Q: The target is Paenibacillus exosporium protein C, possibly one domain of it: MAQTLVEFGRSFQTNLDNGVIIPINATAKLILEFGINVPQATNFVELTTTVGWQVTNVFATPPDQPKLFLQVLMDGIVVGSAEQESISNDEEEPLEMTTTFQSILTNVSVGFHVLQVFASNPEDIQGDITLTGPINITGKVYTPV

The starting minibinder has 85 residues: SYKNLRPIVDAFVEEYRDELPEDFIDKVYDLVDEFEAALDAGEDAEEAARKFLRELKKEVIKAGNEVAKELFRELLFFYYEVKRQ

Predicted complex (target, then binder):
């Protein structure tokens, strides 16, 4: 018996590389928001988040690099996260990177939920991060069998 | 201690003054004064140092000067050395 997709939600700013210019700093910024319905407590939710970004003004020595920190919140509660350090150095052109990650949620209460993605650069003194695209999220709700 | 920030700036400027724009040097010392005032006011030292570095980064970018970038790198290294303690 195949898994059945019973609900779909999504949000995006752009699907294109270089489709937006969104500077971020150490303060978390809301970048995606959508609602999804969970019809049954036995459902599970698959979230897929994609954020394209670049780094500039990296003063590389010796310590930490700028980091993209992503959090996914459901109804104000963190349900997913990812962190990626820049690989740029201060002698190069801006480097573009794309971060994609999934979050698998179980035991989600029945009803509507608000999903939000926040982005920050906790090490913003190390360099500048700009979100440039793609920026999107999908949410899929499945029956377990 | 983050209180040792001014001596680092003083030593760097003494060595490299001729390679730095005078208005950049003036702005750096304005930032050092603001940092020290924040410490005197009892603000959190790590947060005050982060604010100093954020503002210094902006001034270094405006200056477009390789020696100014070296000052920033030295102070960034200092920040993380103190933080690890």
């Amino acid at each position: 018996m195949a898994q059945t997709l019973v609900e779909f939600g999504r949000s995006f700013q752009t699907n294109l590389d270089n489709g937006v210019i969104i500077p971020i700093n150490a303060t978390a910024k809301l970048i995606l928001e959508f609602g999804i319905n969970v019809p049954q407590a036995t459902n599970f939710v698959e979230l897929t988040t994609t954020v394209g970004w670049q780094v500039t003004n990296v003063f590389a020595t010796p310590p930490d690099q700028p980091k993209l920190f992503l959090q996914v919140l459901m109804d104000g509660i963190v349900v997913g996260s990812a962190e990626q350090e820049s690989i740029s150095n201060d002698e190069e052109e801006p480097l573009e990177m794309t971060t994609t990650f999934q979050s698998i949620l179980t035991n989600v209460s029945v009803g509507f939920h608000v999903l939000q993605v926040f982005a920050s650069n906790p090490e913003d003194i190390q360099g500048d991060i700009t979100l440039t695209g793609p920026i999107n999220i999908t949410g899929k709700v499945y029956t377990p069998v | 201690s983050y209180k040792n920030l001014r001596p680092i700036v003083d030593a760097f400027v003494e060595e490299y003054r001729d390679e730095l724009p005078e208005d950049f040097i003036d702005k750096v010392y304005d930032l050092v004064d603001e940092f020290e005032a924040a410490l005197d006011a009892g603000e959190d030292a790590e947060e005050a140092a982060r604010k100093f570095l954020r503002e210094l980064k902006k001034e270094v970018i405006k200056a477009g000067n390789e020696v100014a970038k070296e000052l920033f790198r030295e102070l960034l290294f200092f920040y993380y050395e103190v933080k690890r303690q």

Where do they meet?

A: Binder helices 3 and 4 cover a site made mostly of loops, with the target's hydrophobic Phe59 and Ile125 alongside its acidic Glu123, Asp124 and Asp128. All structures and outcomes here are computed, and none is tested experimentally.

Q: Characterise swapping the binder's leucine 53 to lysine, leucine 76 to isoleucine and tyrosine 80 to aspartate. All three touch target Ile125.

A: Predicted binding is impaired relative to the parent, the best design so far. No reliable pose emerges, but charges probably suit this hydrophobic contact poorly.

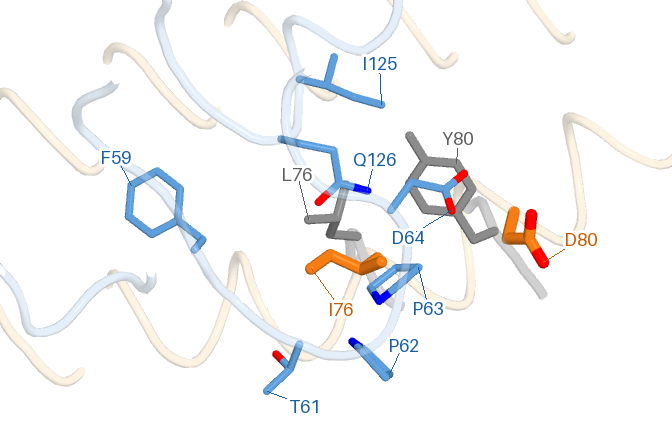
Tyrosine 80 to aspartate and leucine 76 to isoleucine on the parent's pose, old side chains gray and new orange, with target residues including Phe59 and Ile125 blue. Only one of the repeated predictions is pictured each time, with dashes for its possible hydrogen bonds; the text goes by what most predictions agree on, which may be fewer bonds.

Q: Does a mutant with arginine 50 to valine, arginine 54 to asparagine, lysine 57 to glutamate and isoleucine 61 to leucine lose affinity? The arginines pair with target Asp124 and the lysine with Asp128; the isoleucine touches Asn57 and Phe59.

A: Yes, predicted affinity is lost. Glutamate may repel the target's aspartates.

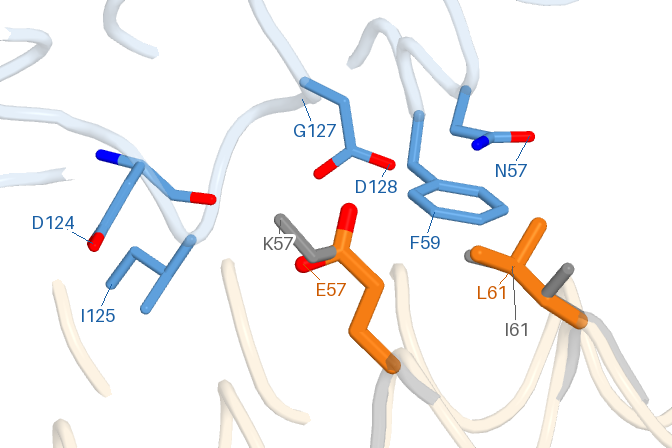
Lysine 57 to glutamate and isoleucine 61 to leucine, overlaid near target Phe59 and Asp128.

Q: Could asparagine 4 to leucine, arginine 50 to glutamate, phenylalanine 72 to tyrosine and phenylalanine 77 to lysine weaken the interaction? The asparagine lacks steady contacts; the others meet target Asp124, Phe59 and Pro62, respectively.

A: Yes, weakening is predicted, perhaps partly because an acid replaces Asp124's positive partner.

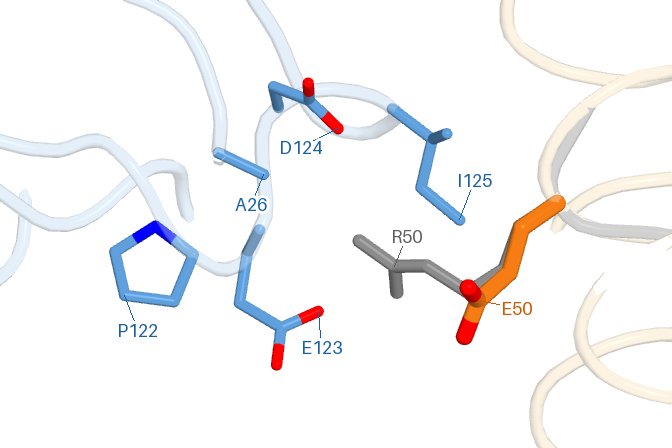
Arginine 50 to glutamate, overlaid near target Pro122 and Asp124.

Q: If we introduce leucine 53 to tyrosine, arginine 54 to glutamate and phenylalanine 77 to glutamine, should we expect improvement? The originals contact target Ile125, Asp124 and Pro62, respectively.

A: No, expect a decline. Charge reversal plausibly turns a salt bridge into repulsion.

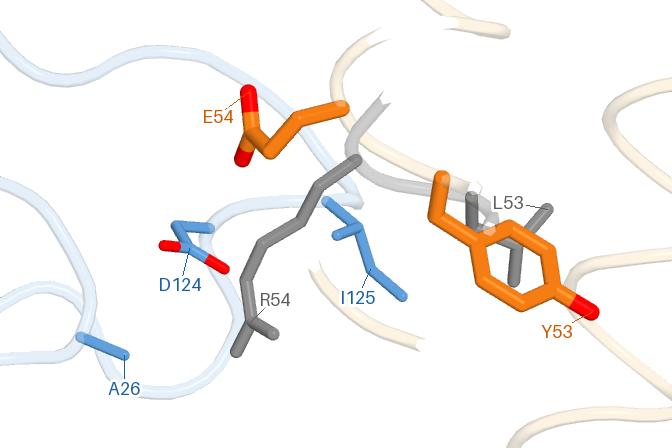
Arginine 54 to glutamate and leucine 53 to tyrosine, with target Asp124 and Ile125.

Q: Evaluate leucine 53 to phenylalanine, arginine 54 to glutamine, lysine 57 to phenylalanine and tyrosine 80 to phenylalanine. The leucine meets target Ile125, the basic pair its aspartates, and the tyrosine hydrogen-bonds to its Glu123 and Gln126.

A: Computed affinity decreases, possibly through losing both positive charges and the tyrosine hydroxyl.

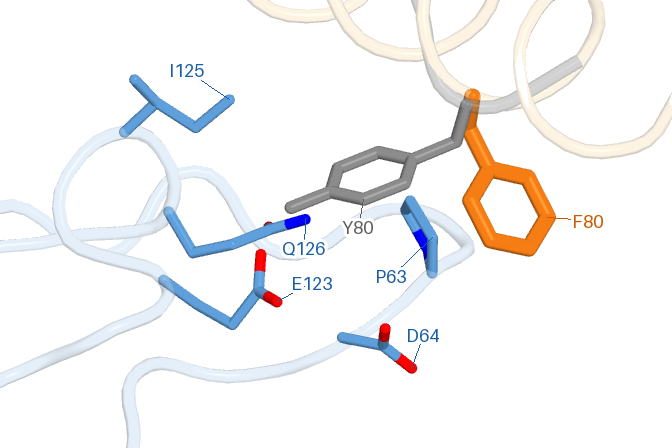
Tyrosine 80 to phenylalanine, overlaid near target Glu123 and Gln126.

Q: Characterise arginine 50 to asparagine, arginine 54 to lysine and arginine 73 to tyrosine. The first two pair with target Asp124; the third grazes Phe59.

A: Modelled binding is impaired. The shorter replacements may reach Asp124 less well.

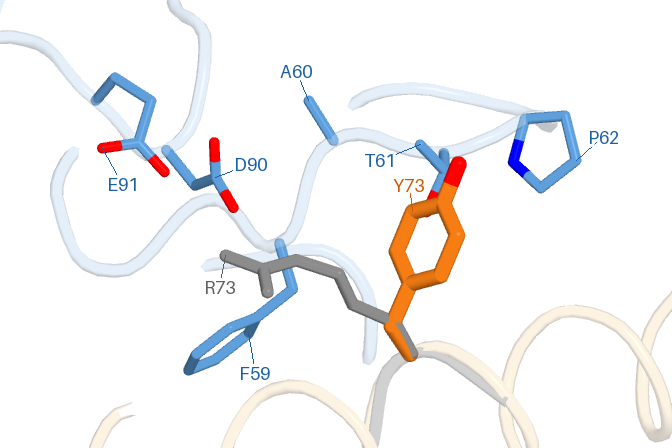
Arginine 73 to tyrosine, overlaid near target Phe59 and Glu91.

Q: Does combining arginine 50 to lysine, arginine 54 to methionine and phenylalanine 72 to histidine cost affinity? The arginines engage target Asp124, and the ring rests against Phe59.

A: Yes, a loss is predicted. Methionine cannot form a salt bridge, and histidine may be too polar for Phe59.

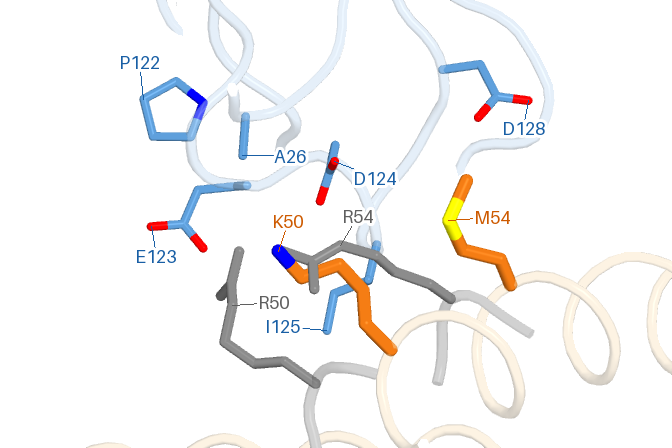
Arginine 50 to lysine and arginine 54 to methionine, with target Pro122 and Asp124.

Q: Could leucine 53 to alanine, arginine 54 to glutamine, lysine 57 to proline and lysine 69 to leucine weaken binding? Their respective target partners include Ile125, Asp124, Asp128 and Phe59.

A: Yes, weaker binding is expected. Proline may distort helix 3, compounding the loss of charge.

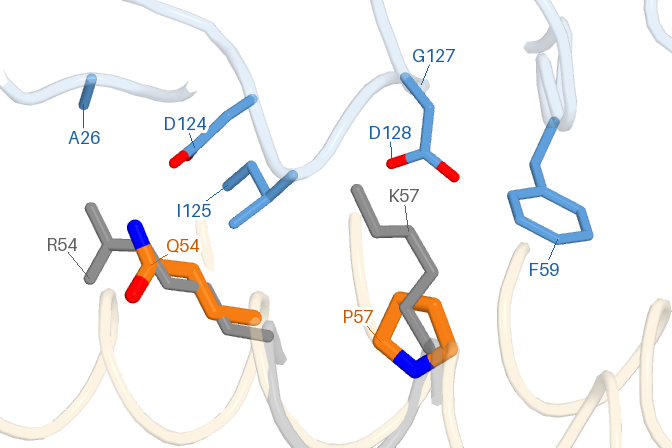
Lysine 57 to proline and arginine 54 to glutamine, overlaid near target Asp124 and Asp128.

Q: Should we expect improvement from isoleucine 61 to phenylalanine, phenylalanine 72 to tyrosine and tyrosine 80 to leucine? The first two touch target Phe59; the last hydrogen-bonds to Glu123 and Gln126.

A: No, expect a decline. Leucine lacks the hydroxyl, and the larger side chains may crowd Phe59.

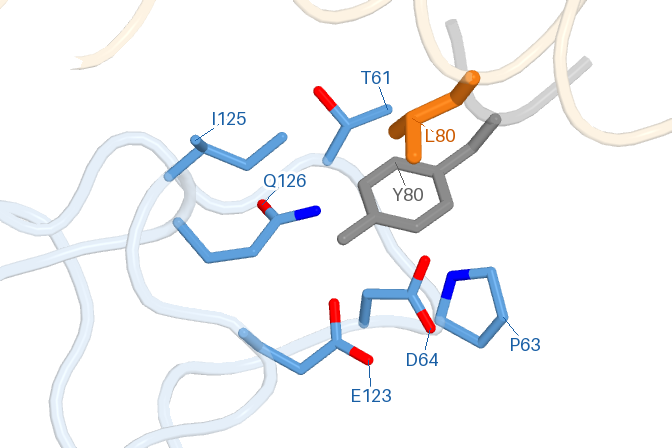
Tyrosine 80 to leucine, with target Glu123 and Gln126.

Q: Evaluate arginine 54 to asparagine, lysine 57 to histidine and tyrosine 79 to leucine. These contact target Asp124, Asp128 and Ile125, respectively.

A: Predicted affinity decreases. Asparagine and mostly neutral histidine probably cannot replace the salt bridges.

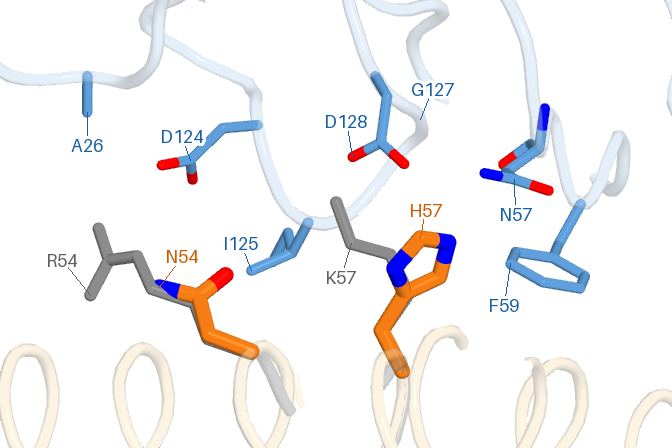
Lysine 57 to histidine and arginine 54 to asparagine, overlaid near target Asp124 and Asp128.

Q: Characterise leucine 53 to tyrosine, lysine 57 to leucine and lysine 83 to arginine. The first touches target Ile125, the second pairs with Asp128, and the third has no steady partner.

A: Binding is predicted to suffer, perhaps because Asp128 loses its countercharge.

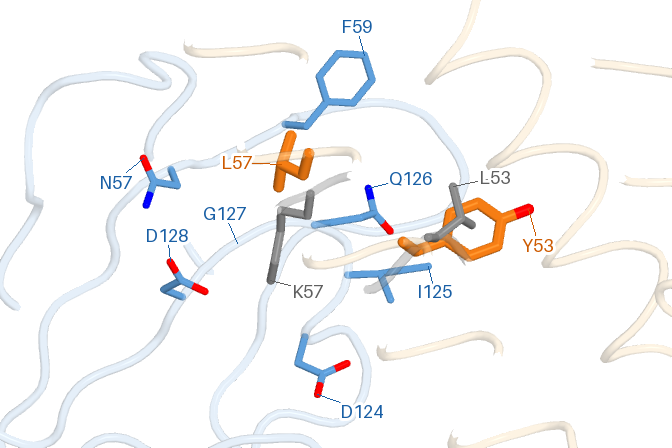
Lysine 57 to leucine and leucine 53 to tyrosine, with target Ile125 and Asp128.

Q: Does a mutant with arginine 54 to alanine, leucine 76 to valine and tyrosine 80 to aspartate lose affinity? The arginine pairs with target Asp124; the others cover Ile125.

A: Yes, computed affinity falls. Smaller side chains may expose Ile125, while aspartate adds negative charge near the target's acids.

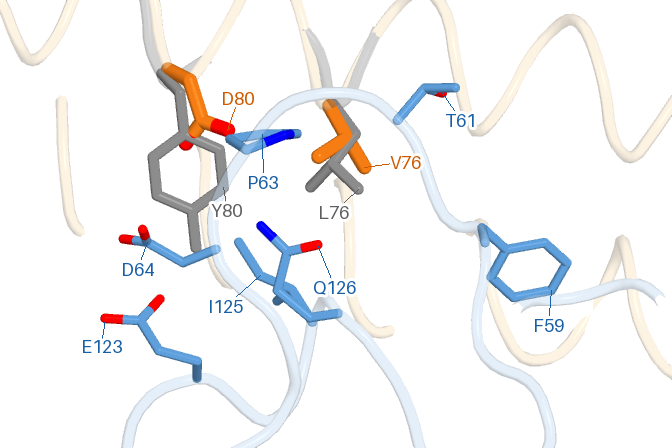
Tyrosine 80 to aspartate and leucine 76 to valine, overlaid near target Glu123 and Ile125.

Q: Could isoleucine 61 to tryptophan, arginine 73 to aspartate and tyrosine 80 to glutamine weaken the interaction? The isoleucine lies against target Phe59, the arginine brushes it, and the tyrosine contacts Pro63, Glu123, Ile125 and Gln126.

A: Yes, weakening is predicted. Tryptophan may be too bulky, and glutamine lacks tyrosine's broad packing surface.

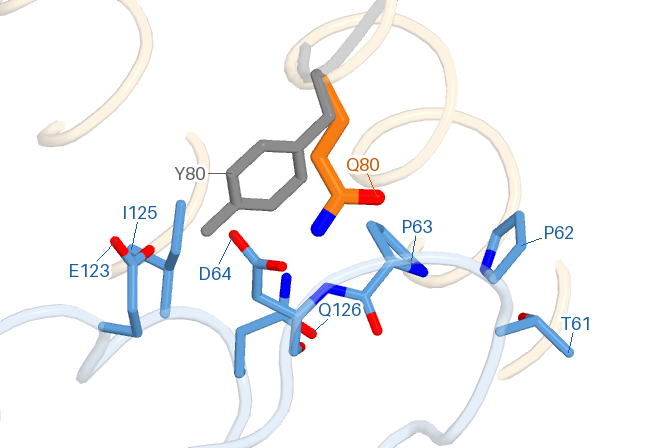
Tyrosine 80 to glutamine, overlaid near target Pro63 and Gln126.

Q: If we introduce lysine 69 to threonine, arginine 73 to lysine, leucine 76 to tyrosine and tyrosine 79 to histidine, should the binder improve? The first meets target Phe59, the second skims it, and the others touch Ile125.

A: No, expect a decline, possibly from disturbed packing around Ile125. Like the preceding mutants, this one has no dependable pose, so these explanations are inferred from the parent's contacts.

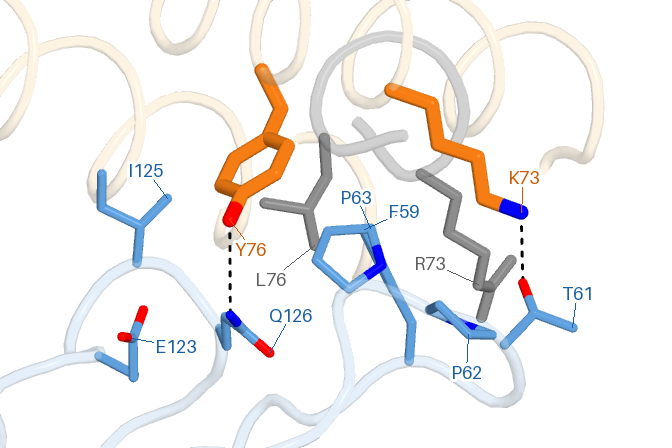
Leucine 76 to tyrosine and arginine 73 to lysine, with target Phe59 and Ile125.

Q: Evaluate arginine 50 to tyrosine, phenylalanine 72 to isoleucine and arginine 73 to lysine. The first bonds to target Asp124 and Pro122's backbone, the second rests on Phe59, and the third only grazes it.

A: Predicted affinity increases greatly, and this mutant becomes the parent. Binder Tyr50 hydrogen-bonds to the target backbone at Pro122, Asp124 and Ile125 and to Asp124's side chain, while lying against Glu123 and Ile125. Binder Ile72, Lys73 and now Leu76 contact target Phe59. Binder Lys57 also reaches target Ile125, and binder Arg84 pairs with target Asp64.

The tyrosine's network may outweigh the lost salt bridge, though no swap is isolated. Lys73 also appears in the previous mutant, so it does not guarantee a gain.

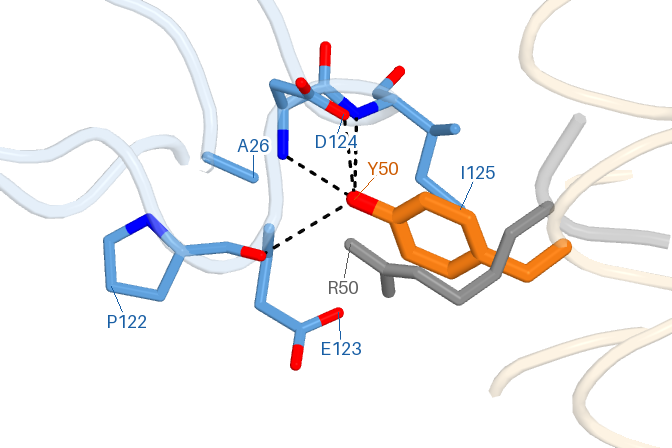
Arginine 50 to tyrosine, with target Pro122, Asp124 and Ile125.

Q: Characterise glutamate 14 to aspartate, leucine 39 to valine, lysine 57 to arginine and lysine 83 to arginine. The first two lack steady target contacts. Binder Lys57 meets target Phe59, Ile125, Asp128 and Asp124's backbone; binder Lys83 now pairs with target Glu123.

A: Predicted binding improves, and all four swaps carry forward. Binder Arg57 keeps the packing and salt bridge, adds target Gly127, and moves its backbone hydrogen bond to target Asn57. Binder Arg83 retains the bridge to target Glu123, although binder Tyr50 stops touching that residue. Arginine's broader charged tip may fit position 57 better, but the other swaps could contribute.

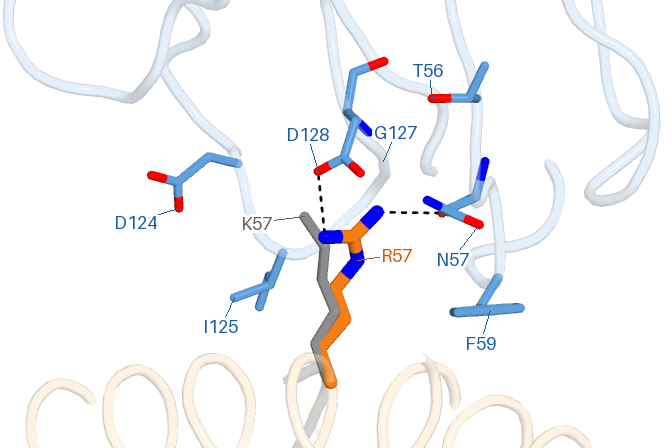
Lysine 57 to arginine, with target Asn57, Gly127 and Asp128.

Q: Does a mutant with arginine 54 to phenylalanine, lysine 73 to leucine, phenylalanine 77 to methionine and arginine 83 to phenylalanine lose affinity? The arginines pair with target Asp124 and Glu123, the lysine touches Phe59, and the phenylalanine now lacks a steady partner.

A: Yes, predicted affinity drops sharply, so the parent stays. Binder Phe54 lies against target Asp124 and Ile125, and binder Leu73 still meets target Phe59, but positions 77 and 83 make no lasting contact. Binder Tyr50 loses its hydrogen bond to target Ile125, and binder Tyr80 its packing there. Losing both salt bridges probably hurts, even though binder Arg84 picks up target Glu123.

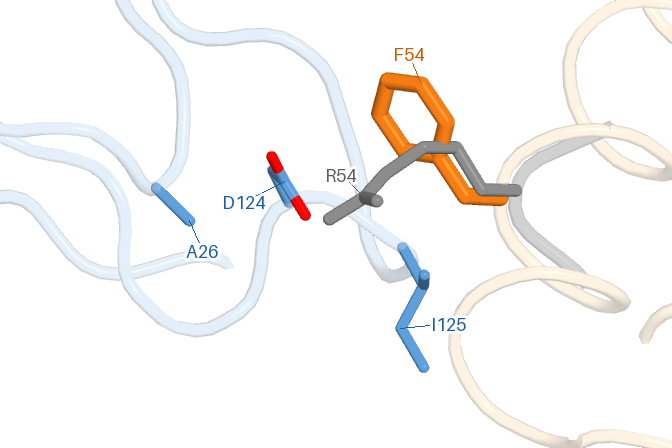
Arginine 54 to phenylalanine, with target Asp124 and Ile125.

Q: Which design is best overall?

A: The current parent, predicted to bind far better than the start. It carries Asp14, Val39, Tyr50, Arg57, Ile72, Lys73 and Arg83: SYKNLRPIVDAFVDEYRDELPEDFIDKVYDLVDEFEAAVDAGEDAEEAAYKFLRELRKEVIKAGNEVAKELIKELLFFYYEVRRQ

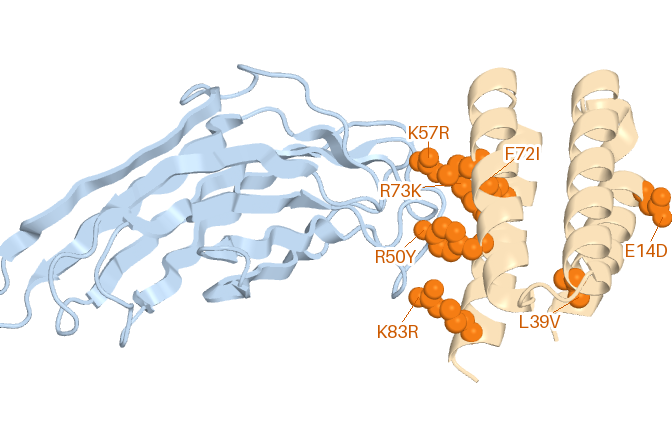
The final complex, target pale blue and binder pale orange, with side chains changed from the start as orange spheres.

Q: What does this target want from a binder?

A: The predictions favor close packing around its two hydrophobic residues. Binder Tyr50, Leu53, Tyr79 and Tyr80 surround target Ile125, while binder Val60, Ile61, Lys69, Ile72 and Lys73 surround target Phe59. Binder Arg57 and Leu76 span both. Tyrosine suits positions 50 and 80, where it combines packing with hydrogen bonds.

They also favor positive side chains facing the acids: binder Arg54, Arg57, Lys69, Arg83 and Arg84 pair with target Asp124, Asp128, Glu92, Glu123 and Asp64, respectively. Because the swaps come in groups, individual rules remain tentative, but the predictions argue against acids at binder positions 50, 54, 57 or 80, removing the charge at 54 or 57, and replacing Leu53, Leu76 or Tyr80.